# Substitutions in a minibinder against a pyridoxamine 5'-phosphate oxidase family protein

Target, from Catalimonadaceae: MTGSLTDYQINTLLASQLVGRLGCGSQEELYVVPIIYAFDSPYLYSHTREGTKITLMRKHTKVCVQIDQIDNLANWRSVIVWGRFEELSGNEAESGLRLLKNRLYPLITSQYSQSLLDLKAEDMNRSSQTPEVLYRIRIERQSGRFEKS

Starting binder, 76 residues: QSFYDTLIAQLDTLLELVRKSSKISPRERAKLIDIAWELKQYARRAKDNGESPDSPETKELRQDIEILIYAVYDYK

This is the structural model for those sequences.
């Protein structure tokens, strides 16, 4: 059976996943990369190092993010959200970082994944001269599909 | 079957990216290499033991690799 997800089912999937695929870029060049995120309706919160994706999103704020859970070819859920990039600063950035930590750690049981997240958090806490960019995506539209056998 | 061979190839590609990157500090590089190596050894053992790709342990391995991909590409 295949079909469309309801808004409730979409939000449930967004709340349960850790990694999405961010689509950003210009008319002539699309850039697609993984991001780690936390859902707090109507926002996806994330952070990144300075680099290609943040440069593109500052120029072109319209973005999309694909999130899924794929058990096998006959059992999967997939969501696309369309939204706008918003860069965070000051107290909003601090609050966004705390939300990211609080939502991500309960979803992870693997020691390897915990170590990867701890490594990134340690880098940010060292107050490196390479500042992390805190951002969110304000969701404007969402659509989801599924297959279940 | 090539399922685990695909995971191993992904991890070899990530190892190469980590070793060559000028944007990753020596400390971060060492940790990323250690994790990628451990995941590669896990995938090799799973292949040798004939573990099902659908097992909870293999699903966790795939999530670990996905988070590692995110972590490596975040330096770009």
């Amino acid at each position: 059976m295949t079909g469309s997800l309801t808004d409730y089912q979409i939000n449930t999937l967004l709340a349960s996943q850790l990694v999405g695929r961010l689509g950003c870029g210009s008319q002539e060049e699309l850039y697609v990369v993984p991001i780690i995120y936390a859902f707090d309706s109507p926002y996806l919160y994330s952070h990144t190092r300075e680099g290609t994706k943040i440069t593109l999103m500052r120029k072109h704020t319209k973005v999309c993010v694909q999130i899924d859970q794929i058990d096998n070819l006959a059992n999967w859920r997939s969501v696309i959200v369309w939204g706008r990039f918003e860069e965070l600063s000051g107290n909003e950035a601090e609050s966004g970082l705390r939300l990211l930590k609080n939502r991500l750690y309960p979803l992870i049981t693997s020691q390897y994944s915990q170590s990867l997240l701890d490594l990134k958090a340690e880098d940010m806490n060292r107050s490196s001269q390479t500042p992390e960019v805190l951002y969110r995506i304000r969701i404007e539209r969402q659509s989801g599909r599924f297959e279940k056998s | 079957q090539s399922f685990y061979d695909t995971l191993i190839a992904q991890l070899d590609t990530l190892l190469e990216l980590v070793r060559k990157s000028s944007k990753i500090s020596p400390r971060e590089r060492a940790k990323l290499i250690d994790i990628a190596w451990e995941l590669k050894q896990y995938a090799r053992r799973a292949k040798d033991n004939g573990e099902s790709p659908d097992s909870p342990e293999t699903k966790e391995l795939r999530q670990d690799i996905e988070i590692l991909i995110y972590a490596v590409y975040d330096y770009k």

Binder helices 2 and 3 meet a helical stretch of the target around Y112 and L116. Helix 3 also crosses target strand residues V19 and P34 to I36, ending near the basic R49 and K53. All structures and binding changes here are computed predictions, not experimental observations.

Each variant is built on the current lead, initially the starting binder, and compared with it.

## D64F and L68A

Binder D64 hydrogen-bonds to target S110 and S113, while L68 rests against target L116. Changing them to phenylalanine and alanine is predicted to destabilize the complex severely. No reliable pose emerges; lost hydrogen bonds and reduced packing could both contribute.

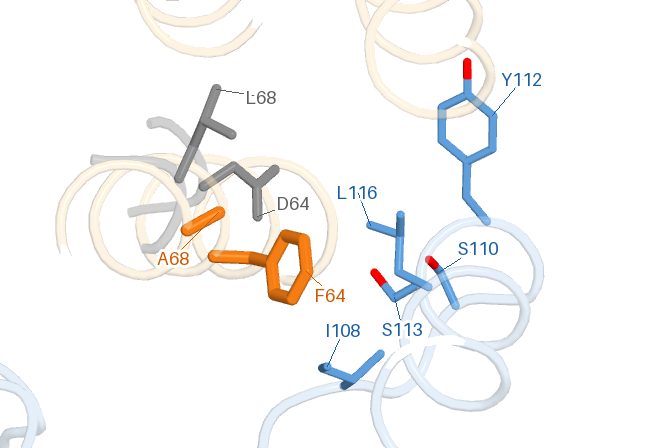
D64F and L68A near target S110, S113 and L116, with old side chains gray, new ones orange and target residues blue. Throughout, dashed lines are the polar contacts of just the one model drawn; some don't hold up in repeat predictions, and the text doesn't count them.

## E60N and D64Q

Amides replace two binder acids: E60, which hydrogen-bonds to target T109, and D64, the partner of both target serines. Predicted affinity falls sharply. The binder's placement becomes uncertain, suggesting that this hydroxyl-rich patch prefers a carboxylate at one or both positions.

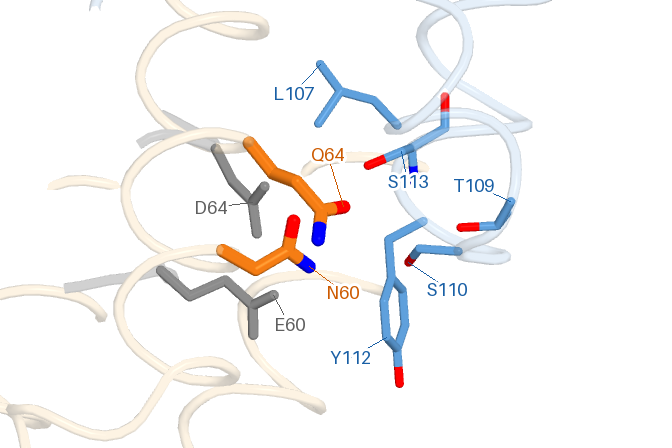
E60N and D64Q beside target T109, S110 and S113.

## E28Q and I69E

Binder E28 pairs with target R49 but lies near the acidic D123; binder I69 only grazes target P34. Removing one charge and adding another is predicted to improve binding, and this variant becomes the current lead.

Q28 packs against target L119 and D123, while E69 contacts target P34 and forms a salt bridge with R21. Relieved repulsion and the new bridge may together outweigh the loss of several polar contacts with target R49.

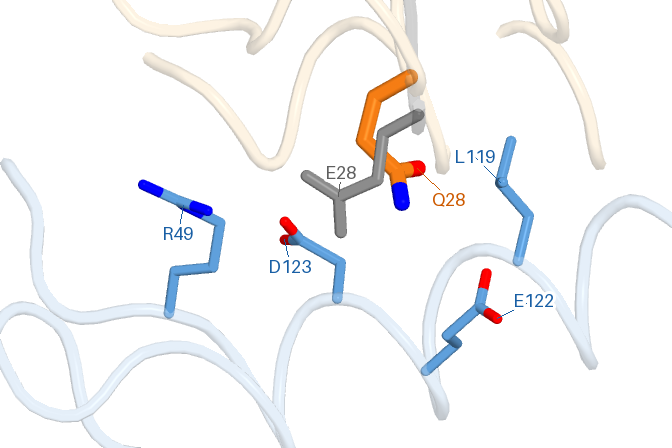
E28Q among target R49, L119, E122 and D123.

## I35L, K59P and A71V

Binder I35 touches target Y112 and L116, K59 brushes target D71, and A71 meets target K120. With all three substituted, predicted affinity is lower. L35 trades target Y112 for S115, V71 adds target L116, and P59 makes no lasting contact. Proline may strain helix 3, though its effect is not isolated.

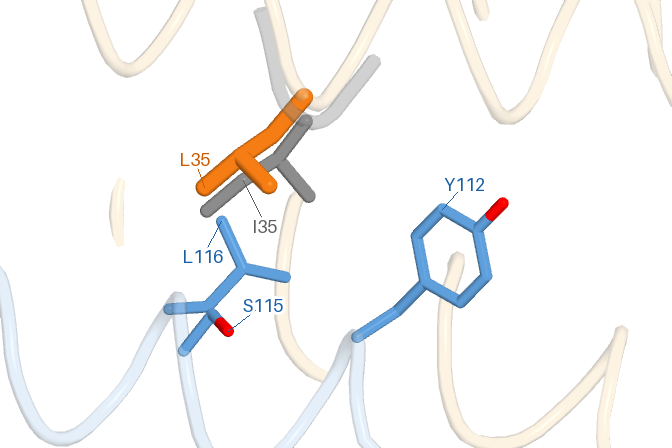
I35L beside target Y112, S115 and L116.

## L39F and E69L

This variant enlarges binder L39, which lies against target Y112, and removes the charge from E69, which pairs with target R21. It is predicted to impair binding greatly. No dependable pose remains. Leucine cannot keep the salt bridge, and phenylalanine may crowd the target tyrosine.

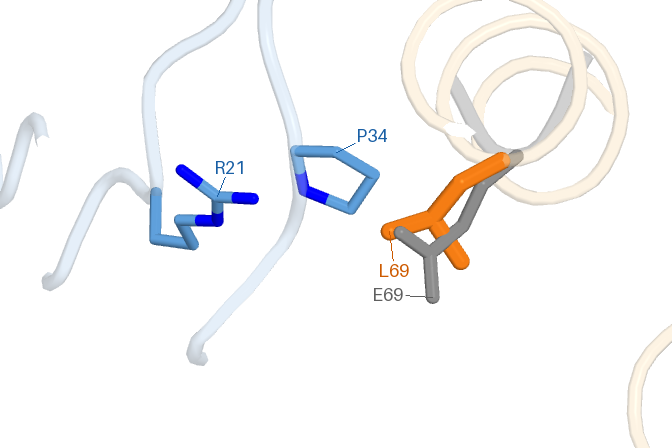
E69L near target R21 and P34.

## K59R and L68F

Binder K59, at the fringe of target D71, becomes arginine, and L68, against target L116, becomes phenylalanine. Predicted affinity is essentially unchanged, so neither is kept. R59 has no stable partner, while F68 still meets target L116, suggesting room for a larger hydrophobic group.

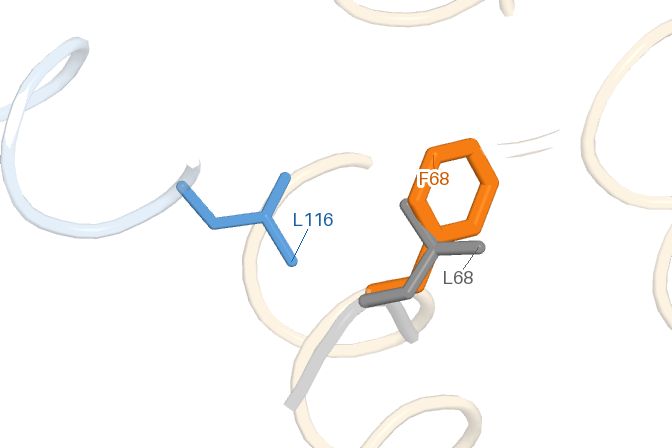
L68F next to target L116.

## R27N and K76T

Binder R27 forms a salt bridge with target E122, and K76 bonds through its backbone to target T52. Neutral replacements leave predicted affinity about level, and the current lead stands. N27 loses the bridge, while T76 keeps the backbone bonding and adds a hydrogen bond to target Y31. These effects may cancel.

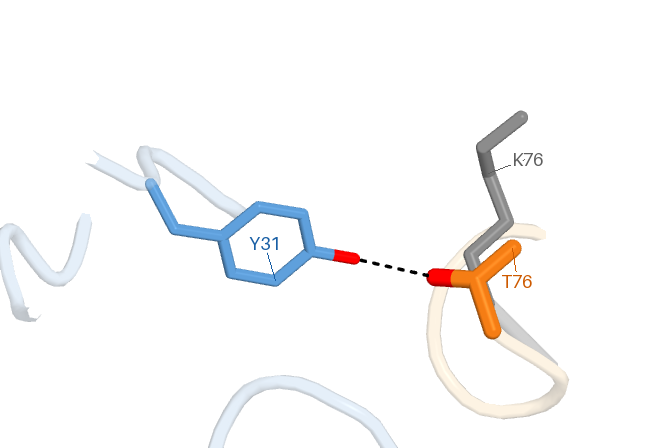
K76T beside target Y31.

## L39Y, D54E and Y70L

Binder L39 contacts target Y112, loop residue D54 skims target D71, and Y70 covers target P34, I35 and I36. The substitutions are predicted to destabilize the complex strongly. Without a trustworthy pose the cause is unclear, but losing the ring at 70 and adding bulk at 39 are both plausible.

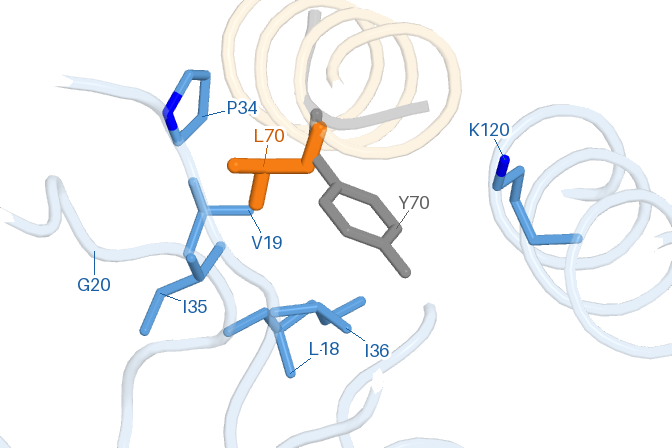
Y70L, with the variant laid onto the earlier design's pose, near target V19, P34, I35 and I36.

## Y73M, D74W and K76Q

Binder Y73 lies on target P34, D74 hydrogen-bonds to target T48 and pairs with K53 and K120, and binder K76 holds target T52. When all three change, predicted affinity falls steeply.

M73 retains its contact, Q76 disengages, and W74 spreads over target H47, T48, R49, K120 and M124. The added packing probably cannot repay the loss of an acid in this basic patch.

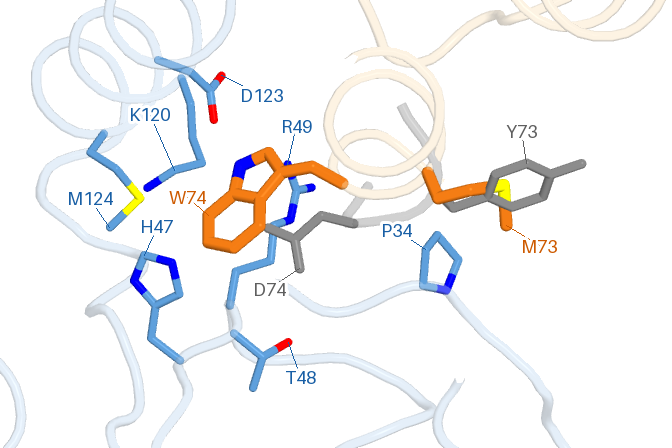
D74W and Y73M among target P34, H47, T48, R49 and K120.

## E66D and E69N

Binder E66 and E69 both form salt bridges with target R21. Shortening both and neutralizing the second is predicted to impair binding. D66 keeps its bridge and its contact with target V19, whereas N69 keeps only target P34, making the lost charge at 69 the likelier cause.

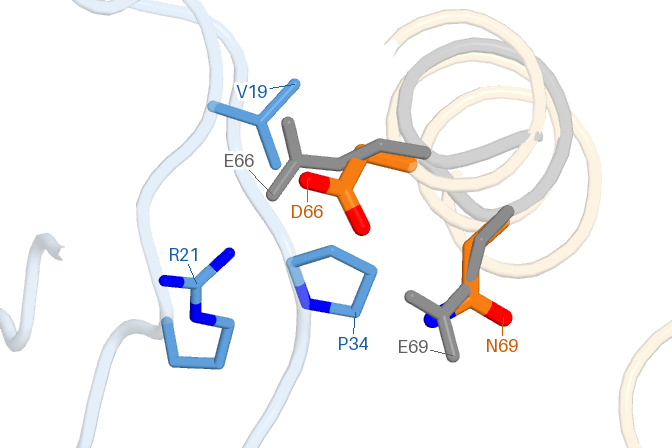
E66D and E69N beside target V19, R21 and P34.

## E38V, I67W and A71W

Binder E38 hydrogen-bonds to target Y112, I67 nestles against target L116 and L117, and A71 touches target K120. With a valine and two tryptophans in their place, predicted affinity is far lower. The binder cannot be placed reliably, perhaps because the large rings keep helix 3 from seating.

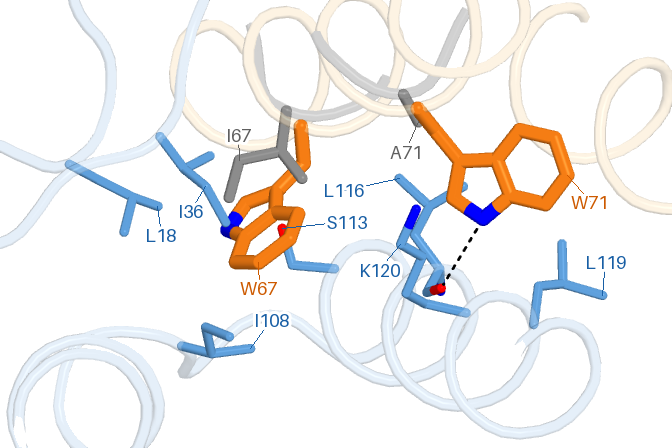
I67W and A71W near target I36, S113, L116 and K120.

## Q28L, E66I and Y70I

Aliphatic residues replace binder Q28 (against target L119 and D123), E66 (against target V19 and R21) and Y70 (over target P34 to I36). The combination is predicted to destabilize the complex.

L28 loses target L119, and I66 loses the salt bridge. I70 still reaches the strand but may cover it less well than an aromatic ring; the separate contributions are unresolved.

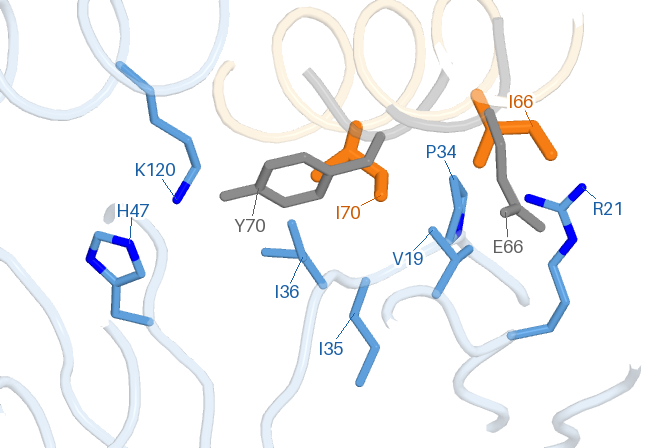
Y70I and E66I beside target V19, R21, P34, I35 and I36.

## Y75W and K76Q

At the binder's C-terminus, Y75 lies against target R49 and D123, and K76 makes backbone bonds to target T52. With tryptophan and glutamine there, predicted affinity rises, and both substitutions join the current lead.

W75 reaches target R49, L119, K120 and D123, hydrogen-bonding to the last. Q76 has no persistent contact, so the broader ring is the more likely source of the gain.

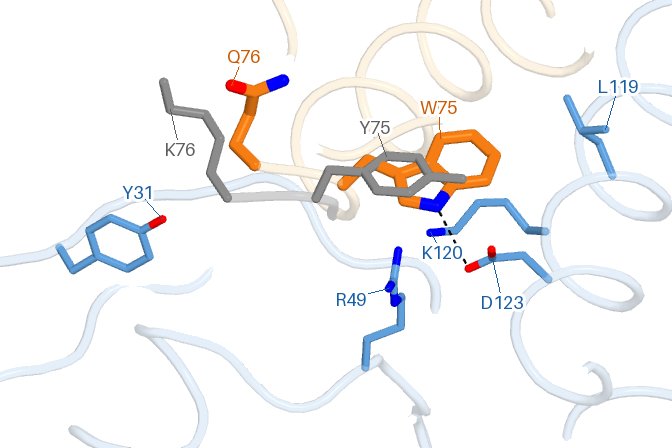
Y75W and K76Q near target Y31, R49, L119, K120 and D123.

## R27I and D64Q

Binder R27 pairs with target E122, and D64 bonds to target S110 and S113. Isoleucine and glutamine at these positions are predicted to impair binding severely. No credible pose results, as in the other variants lacking D64. This suggests the aspartate is an anchor, although it has not been changed alone.

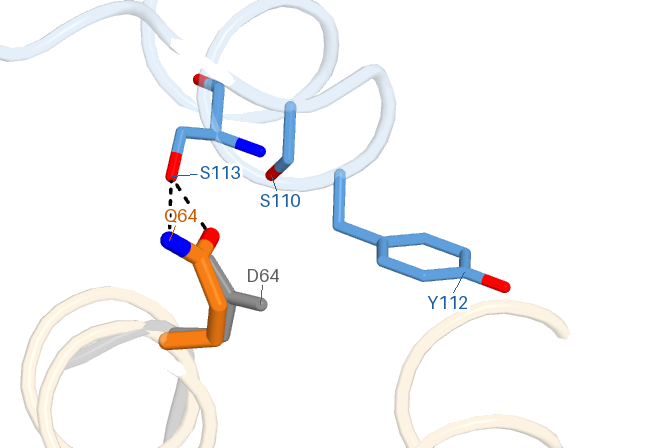
D64Q beside target S110, Y112 and S113.

## L32R, Q63L and E66L

Binder L32 touches target L119, and Q63 meets target L18 while hydrogen-bonding to L107 and T109. Binder E66 sits on target V19, near the acidic D68. The three substitutions are predicted to stabilize the complex and are carried forward.

L63 keeps target L18, while R32 and L66 make only glancing contacts. On binder helix 2, R27 switches from target E122 to D123, and K31 bonds to the backbone of target S115. This rearrangement, or reduced repulsion from target D68, may explain the gain.

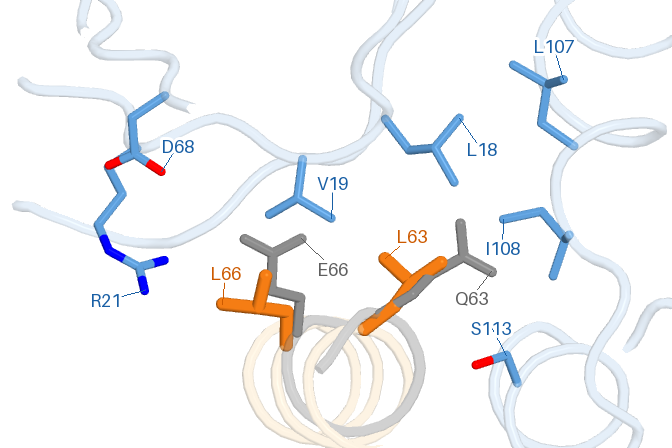
Q63L and E66L among target L18, V19, R21 and D68.

## Y42H and P53E

Neither binder Y42, in helix 2, nor P53, in a loop, has a consistent target contact. Substituting them makes little difference to predicted affinity, and the current lead is retained. H42 stays clear and E53 merely brushes target D71, so both seem peripheral.

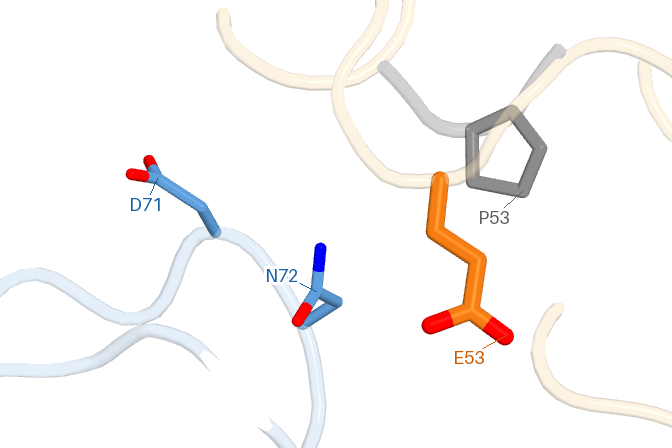
P53E near target D71 and N72.

## R32I and W75Y

In the current lead, binder R32 grazes target L116 and W75 rests on target R49. Predicted affinity is much lower with isoleucine and tyrosine. I32 packs against target L119 and Y75 hydrogen-bonds to target R49, so local contacts do not readily explain the drop. Binder R27 returns to target E122 and K31 loses its bond to target S115, hinting at a less favorable seating.

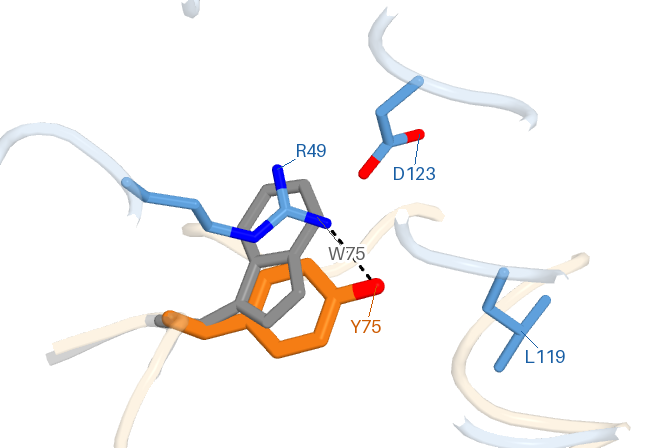
W75Y beside target R49, L119 and D123.

## P53E, A71V and W75Y

Binder P53 is free of the target, A71 sits against target L116, and W75 covers target R49. Replacing all three is predicted to destabilize the complex greatly, and the variant is dropped. Each new side chain makes only faint contact. Since P53E appeared tolerated earlier, crowding at 71 or the smaller ring at 75 is the likelier cause.

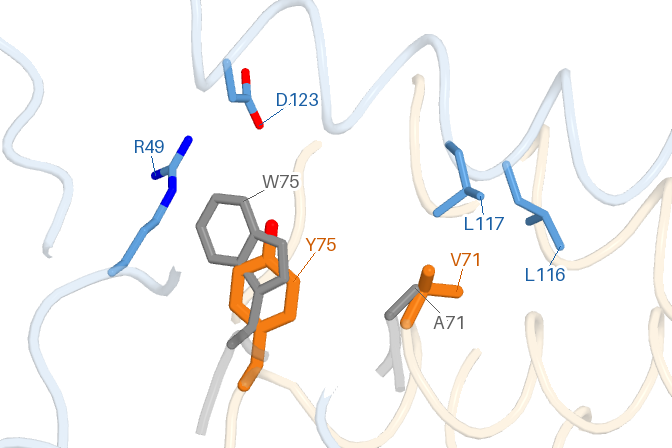
W75Y and A71V near target R49, L116, L117 and D123.

## The final design

The best design carries E28Q, L32R, Q63L, E66L, I69E, Y75W and K76Q. Its predicted affinity is far higher than the starting binder's, and its interface is modelled with confidence.

Final binder: QSFYDTLIAQLDTLLELVRKSSKISPRQRAKRIDIAWELKQYARRAKDNGESPDSPETKELRLDILILEYAVYDWQ

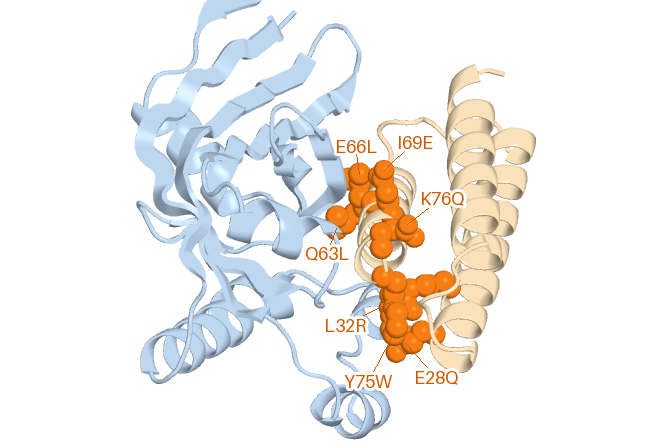
The final complex, with the target pale blue, the binder pale orange and side chains that differ from the start as orange spheres.

## What the target wants from a binder

The predictions favor acids on binder helix 3 where the target offers matching partners: D64 for target S110 and S113, E69 for target R21, and D74 for target T48 and K53. They favor aromatic rings at binder 70, over target P34 to I36, and at 75, where tryptophan against target R49 fares better than tyrosine. Compact hydrophobic residues at binder 35, 39, 67 and 71 fit around target Y112 and L116, while binder 68 accepts leucine or phenylalanine.

Near target acids D123 and D68, neutral residues at binder 28 and 66 appear preferable. The predictions disfavor removing the three paired acids, adding bulk at binder 39, 67 or 71, and placing proline in helix 3. Because every variant combines substitutions, these preferences for single positions remain inferences.